# Substitutions in a helical minibinder against a SnoaL-like protein

The target was a SnoaL-like domain-containing protein from Pseudomonadota. Its site combined an acidic stretch of helix with neighbouring loops and a small part of a strand.

Target sequence: MKLPAPVQAFFDADKDPHGAPPVDAFAPDAIVRDEAKTHAGRAAIETWFRQAKEENQHSSEPLELSEDGGFTIVRAEVTGQFPSSPAMLTFKFKLDEDQIKELEITV

Starting sequence of the 67-residue minibinder: SSERLERVLRRLEQGLEKMRAKYEIYRRAREHGDRKLAEEVRRELINMMEDMVKWLERQVKKLRREQ

Folding the sequences together gives this model.
Amino acid sequence: MKLPAPVQAFFDADKDPHGAPPVDAFAPDAIVRDEAKTHAGRAAIETWFRQAKEENQHSSEPLELSEDGGFTIVRAEVTGQFPSSPAMLTFKFKLDEDQIKELEITV
Amino acid sequence: SSERLERVLRRLEQGLEKMRAKYEIYRRAREHGDRKLAEEVRRELINMMEDMVKWLERQVKKLRREQ
Repeated sequence: MKLPAPVQAFFDADKDPHGAPPVDAFAPDAIVRDEAKTHAGRAAIETWFRQAKEENQHSSEPLELSEDGGFTIVRAEVTGQFPSSPAMLTFKFKLDEDQIKELEITV
Repeated sequence: SSERLERVLRRLEQGLEKMRAKYEIYRRAREHGDRKLAEEVRRELINMMEDMVKWLERQVKKLRREQ
């Protein structure tokens, strides 16, 4: 499976239970929507990523890649030290100039 | 931090529901004499419980720091 470069950079970091926030993969004005919350800008996204790792110590493995309406969609298996592990989650990326402009994570 | 307390409880409820579904598979496997499946599911249940304990421990530490 070949992922677009910024998406690959995101999952390289997210597969590591202790991965560092992949801030450079995100556009400066990017947003992340996760658990009904919005995180806007690189600083907020860095905090979101770091806190999620601290809480769940999770690893994401991309299993399926598709495209729909200009979005890059990845289904990933997320495992870790959290109550509902393993979980299948959908990562919906909007890309702009080789950077992530929007990311939405849903079940 | 009453929001975090409620979120923690909600996440535990979700985990418990998943464990209950897994327990039902275990019970049926035993009823049908499928000892291999029953033992596999039992191990999975124990792993889920362990993950819940570890996660909850981290949440308690975080909640204590927020006071």

On the target, E54, E55 and N56 lay in the helix and K37 in the strand, while loops supplied E35, Q57 and the segment from G80 to P86. All structures and binding effects described here were predicted computationally, not measured. Each variant was made from and compared with the reference, the best design at that point. Target residues are labelled as such below; all others belong to the binder.

## Both helices against the target's P83 loop

After Q14E, the binder showed a predicted gain in affinity over the starting design and became the reference. Neither the glutamine nor the glutamate at this helix 1 position held a steady contact with the target, so the contacts did not explain the gain.

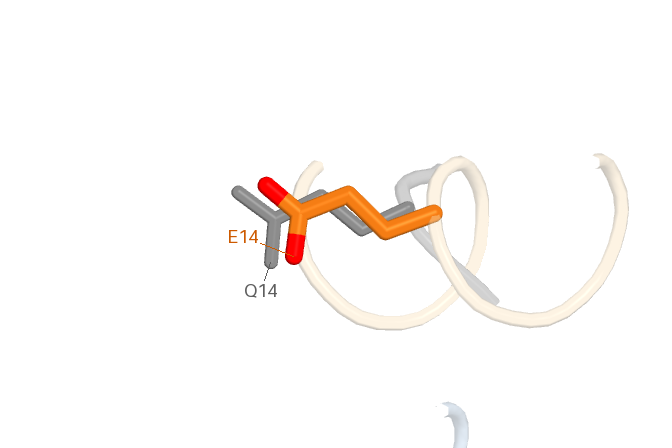
Q14E, with the old side chain in gray and the new in orange; target residues, blue in close-ups, are too distant to be drawn here. Throughout, dashed lines are the polar contacts of just the one model drawn; a bond that most other predictions lack is treated as absent in the text.

In the L12F variant, the modelled interaction was weakened, and leucine was kept. L12 of helix 1 had only grazed target P83, and the variant could not be placed reliably on the target. The larger, rigid ring may have fitted poorly in the space available.

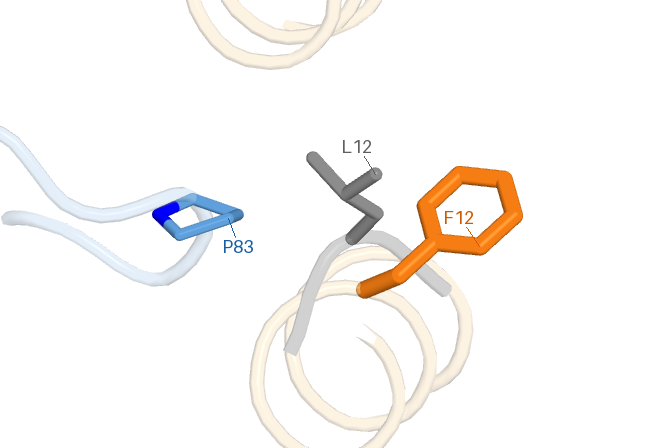
L12F beside target P83.

Carrying W55F, the design was predicted to be a far weaker binder than the reference. W55 of helix 2 had rested against target E55, Q81, F82 and P83 and hydrogen-bonded to target N56; with phenylalanine, no dependable binding mode emerged. The breadth of the indole and its NH donor, both lacking in phenylalanine, plausibly mattered.

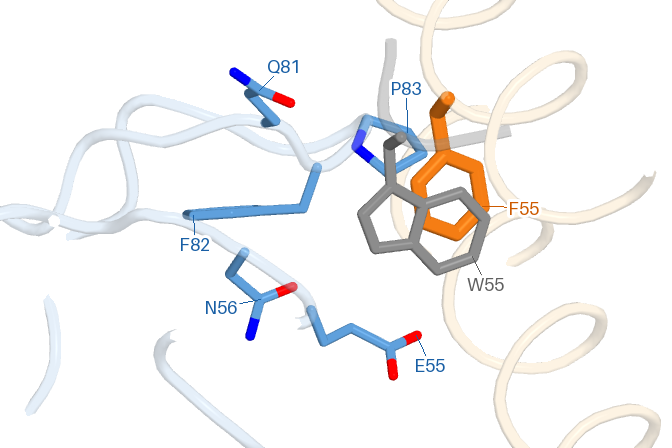
W55F among target E55, N56, Q81, F82 and P83.

For K18A, computed binding improved, and the substitution was carried forward. The helix 1 lysine had lain against target S84 and hydrogen-bonded to the backbone of target S84 and P86. Alanine made no persistent contact, but R11 gained a salt bridge to target E55. The lysine's bonds may not have repaid the cost of ordering and desolvating a long, charged side chain.

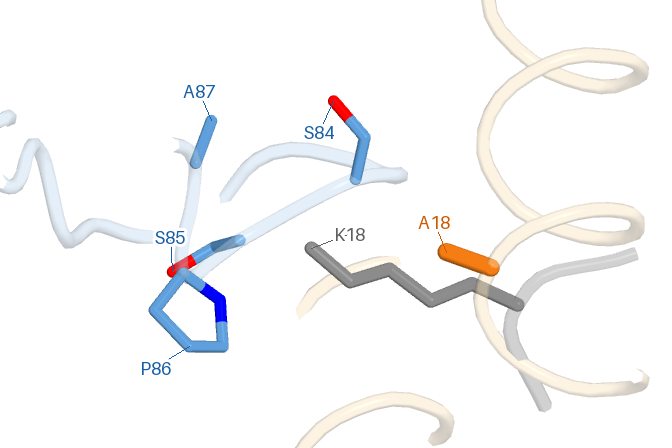
K18A beside target S84, S85, P86 and A87.

M52F + K54E appeared in the prediction to impair binding severely. On helix 2, M52 had met target P83 and K54 had met target Q81, whereas the variant's position was uncertain. Either the added bulk or a charge reversal near an acidic surface could have been responsible.

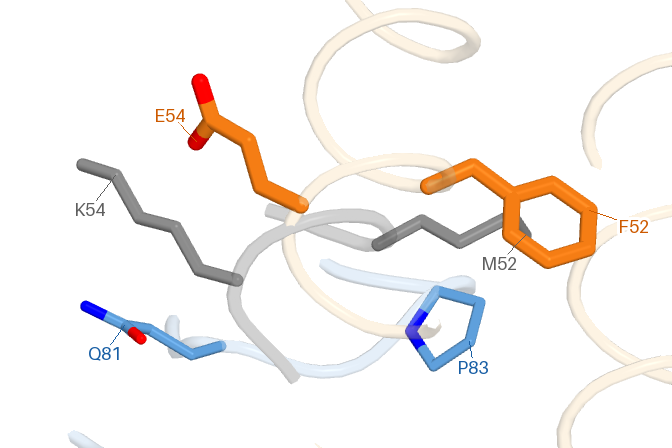
M52F + K54E with target Q81 and P83.

After D51A, the binder showed a predicted loss of affinity. Alanine still lay against target Q81, as the helix 2 aspartate had, and Q59 gained a hydrogen bond to target E55. These contacts left the loss unexplained, and aspartate was retained.

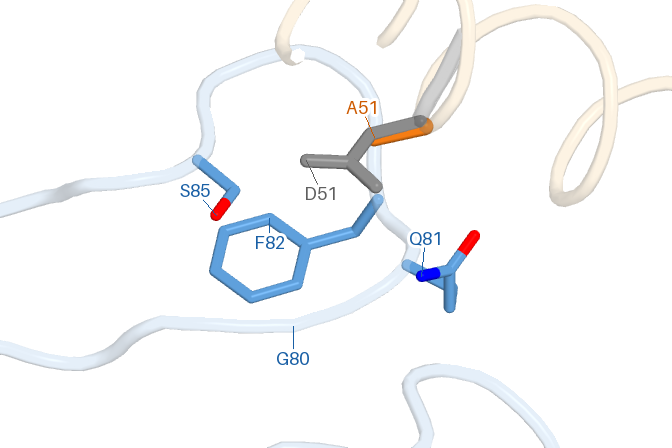
D51A with target G80, Q81, F82 and S85.

## The acidic patch and the edges of the loop

In the R7N variant, the modelled interaction was roughly preserved, and the reference stood. Asparagine on helix 1 gave up the arginine's salt bridges to target E35 and E55 and made no lasting contact. Target E55 also lost its bridge to R11 and its packing with W55, but gained a bridge to R4 and hydrogen bonds to Q59 and, through its backbone, W55. This exchange of partners may have compensated.

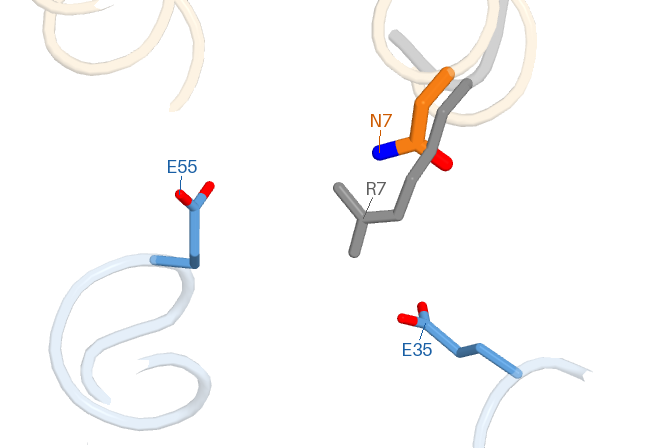
R7N facing target E35 and E55.

Carrying M52L, the design was expected to bind more weakly than the reference. Leucine, like methionine, sat against target P83, but the contacts of helix 1 shifted. R7 lost its salt bridge to target E35, and R11 exchanged its bonds to target E55 and N56 for contact with target P83. New bridges from R4 to target E55 and from R10 to target E35 apparently did not make up the difference.

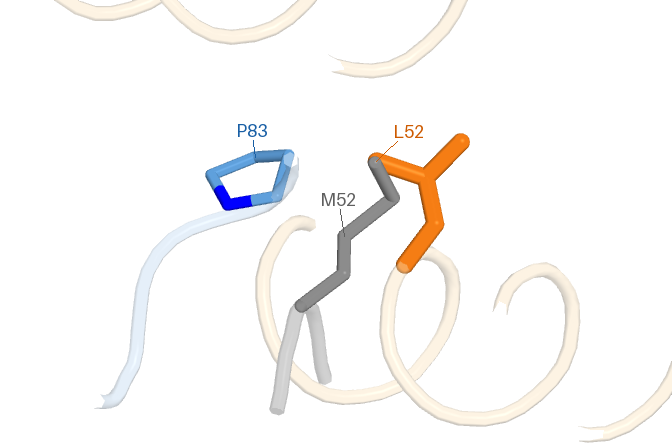
M52L against target P83.

For E14R + M19F, computed binding persisted essentially unchanged, and neither helix 1 substitution was adopted. Position 14 still brushed target S84 and now also target E35, while position 19 lost its faint contact with target P83. Target E55 traded a salt bridge with R11 for a hydrogen bond with Q59. Both positions seemed peripheral, although opposing effects could have cancelled.

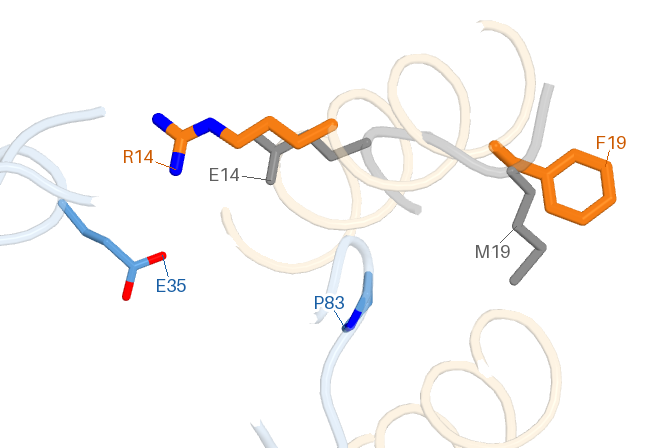
E14R + M19F with target E35 and P83.

## Between the target's helix and loop

W55R appeared in the prediction to impair binding greatly. Tryptophan had hydrogen-bonded to target E55 and N56 while covering target Q81, F82 and P83; the arginine variant had no reliable placement. A positive charge, even near target glutamates, seemed no replacement for a broad aromatic face.

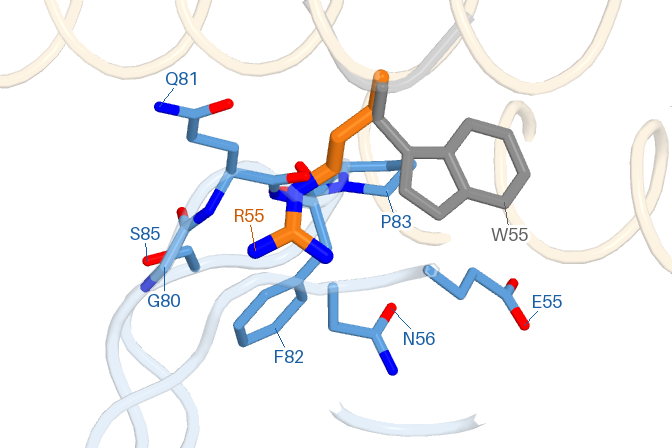
W55R, laid onto the reference pose, with target E55, N56, Q81, F82 and P83 among the residues drawn.

After E14K + R58Q, the binder showed a large predicted loss of affinity, and its orientation became uncertain. E14 had only skimmed target S84, whereas R58 of helix 2 had hydrogen-bonded to the backbone of target E55 and to the backbone and side chain of target Q81. Removal of that long, multiple donor was the likelier cause, though no variant isolated it.

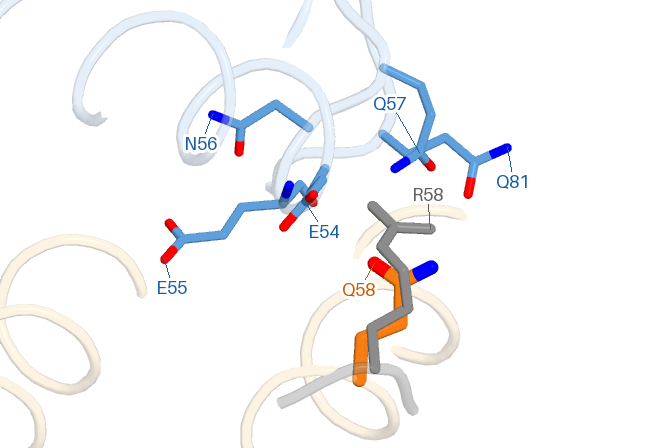
R58Q with target E54, E55, N56, Q57 and Q81.

In the G15I variant, the modelled interaction was greatly weakened. G15 of helix 1 had lightly touched target P83 and S84, and no trustworthy complex was obtained with isoleucine. Glycine probably left room for the target loop that a bulky, branched side chain would occupy.

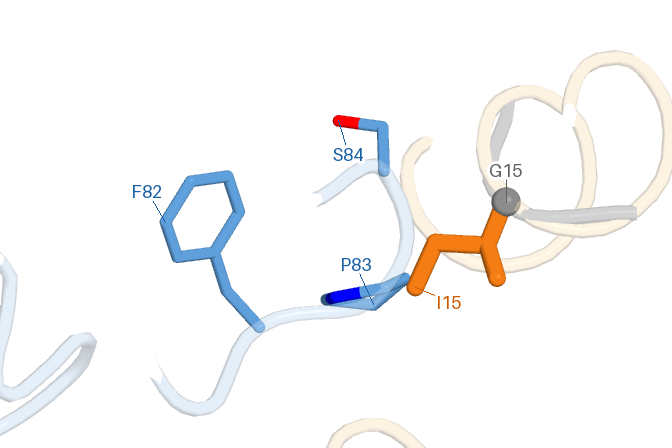
G15I, laid onto the reference pose, with target F82, P83 and S84.

## Side chains around target E55 and P83

Carrying R7H, the design was predicted to be a far stronger binder and became the reference. Arginine's salt bridges to target E35 and E55 gave way to a histidine that both hydrogen-bonded to target E55 and lay against it. R11 lost its bridge to target E35 but gained contact with target P83. A compact polar ring may have fitted here more closely than a flexible cation.

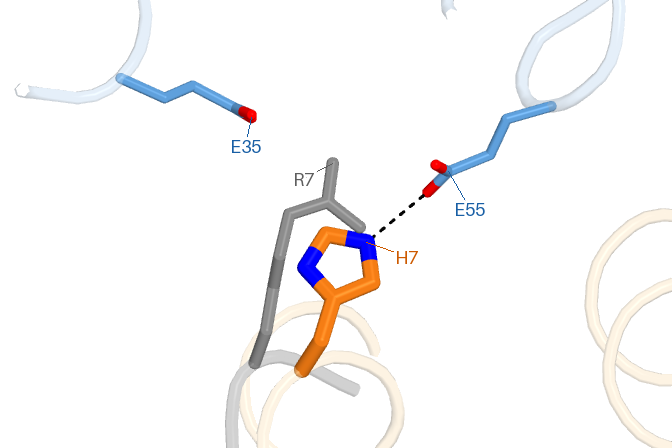
R7H facing target E35 and E55.

For M19L + Q59M, computed binding improved, and both substitutions were carried forward. Position 19 lost its marginal contact with target P83, while M59 of helix 2 settled against target E55, which glutamine had scarcely reached. R11 regained its bridge to target E35. Methionine may have suited the aliphatic part of the glutamate, but neither substitution was tested alone.

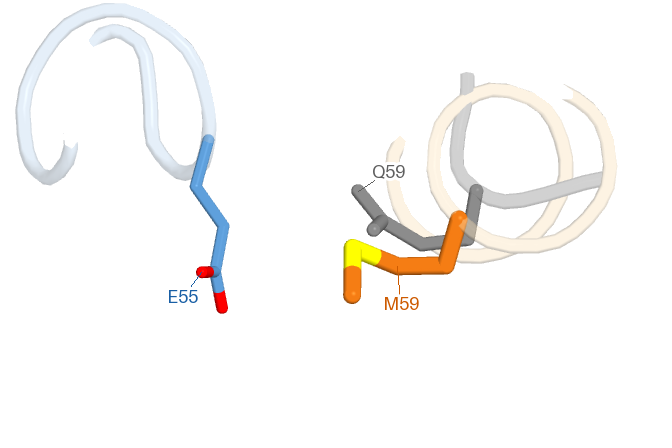
Q59M beside target E55.

W55F, introduced into this newer reference, appeared in the prediction to impair binding. Phenylalanine stayed against target E55, F82 and P83 but lost tryptophan's contact with target Q81 and its hydrogen bond to target E55. R11 also lost its bridge to target E35. The penalty was smaller than before, perhaps because the surrounding interface now gave more support.

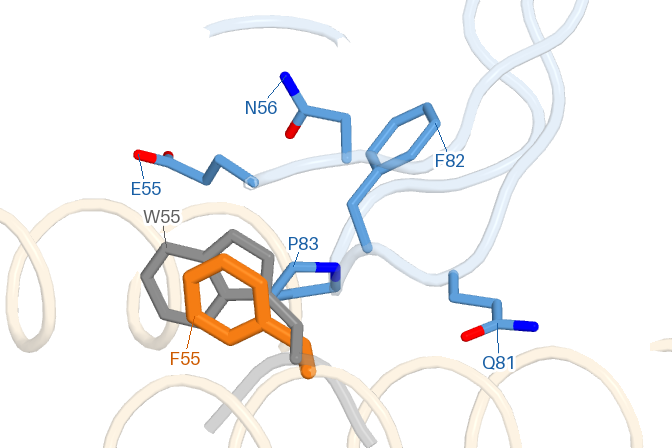
W55F with target E55, N56, Q81, F82 and P83.

After M52W, the binder showed a large predicted loss of affinity. Tryptophan contacted target P83 as methionine had, and no other contacts changed to account for the result. Together with M52L, this suggested a preference for a flexible, unbranched side chain.

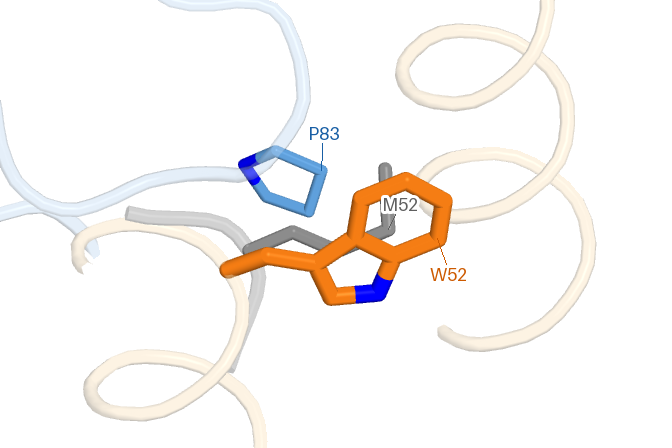
M52W against target P83.

In the K54A + W55F variant, the modelled interaction was weakened. Alanine kept the lysine's contact with target Q81, while position 55 again lost both that contact and the hydrogen bond to target E55. Salt bridges from E3 to target K37 and from R11 to target E35 disappeared. Because W55F alone fared similarly, no separate effect could be assigned to K54A.

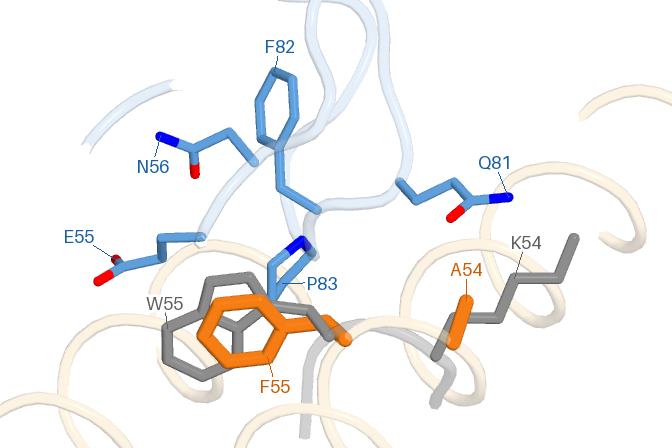
K54A + W55F with target E55, N56, Q81, F82 and P83.

Carrying H7Y, the design was expected to bind more weakly than the reference. Tyrosine moved both packing and hydrogen bonding from target E55 to target E35. Target E55 lost its bonds to R11 and W55 but gained a bridge to K62; W55 bonded to target N56 instead, and E3 parted from target K37. The longer side chain may have overshot the spot that histidine filled.

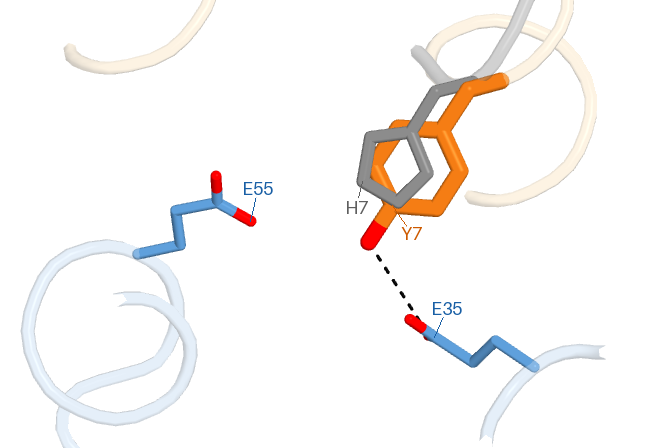
H7Y facing target E35 and E55.

For W55T + M59H, computed binding deteriorated sharply. Both original residues had rested on target E55, with W55 also covering the target loop, and the variant could not be positioned with confidence. Loss of the indole was a plausible cause given the other position 55 variants, but M59H could have contributed.

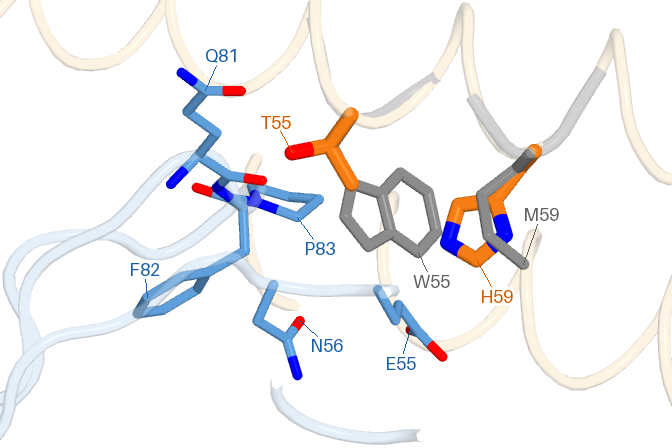
W55T + M59H, laid onto the reference pose, with target E55, N56, Q81, F82 and P83.

## The interface as a whole

The best design carried R7H + Q14E + K18A + M19L + Q59M. It was predicted to bind far better than the starting design, through a confidently modelled interface.

Final sequence: SSERLEHVLRRLEEGLEALRAKYEIYRRAREHGDRKLAEEVRRELINMMEDMVKWLERMVKKLRREQ

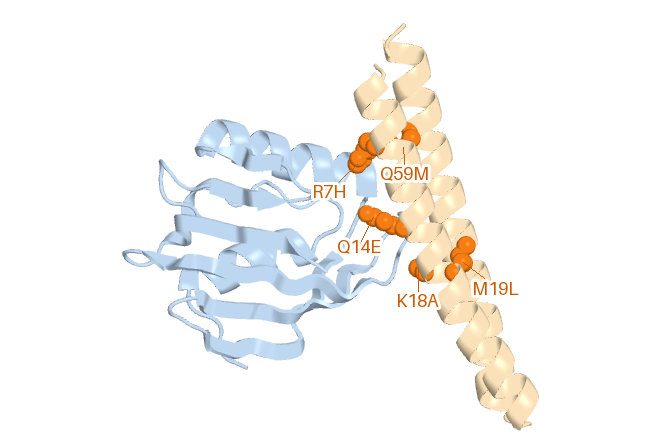
The final complex, with the target in pale blue, the binder in pale orange and side chains that differ from the start as orange spheres.

The predictions favored a binder that surrounded target E55 while covering target Q81, F82 and P83. On helix 2, this meant tryptophan at 55 spanning both regions and flexible methionine at 52 against the proline. Arginine at 58, bonding to the target backbone, and methionine at 59 were supported only by paired substitutions. On helix 1, the predictions favored a compact, hydrogen-bonding histidine at 7, glycine at 15 and alanine over lysine at 18, with R10 and R11 facing target glutamates. E14 and D51 were preferred for reasons the contacts did not reveal. The predictions argued against replacing W55, adding bulk at 12 or 15, placing tyrosine at 7, or putting branched or aromatic side chains at 52.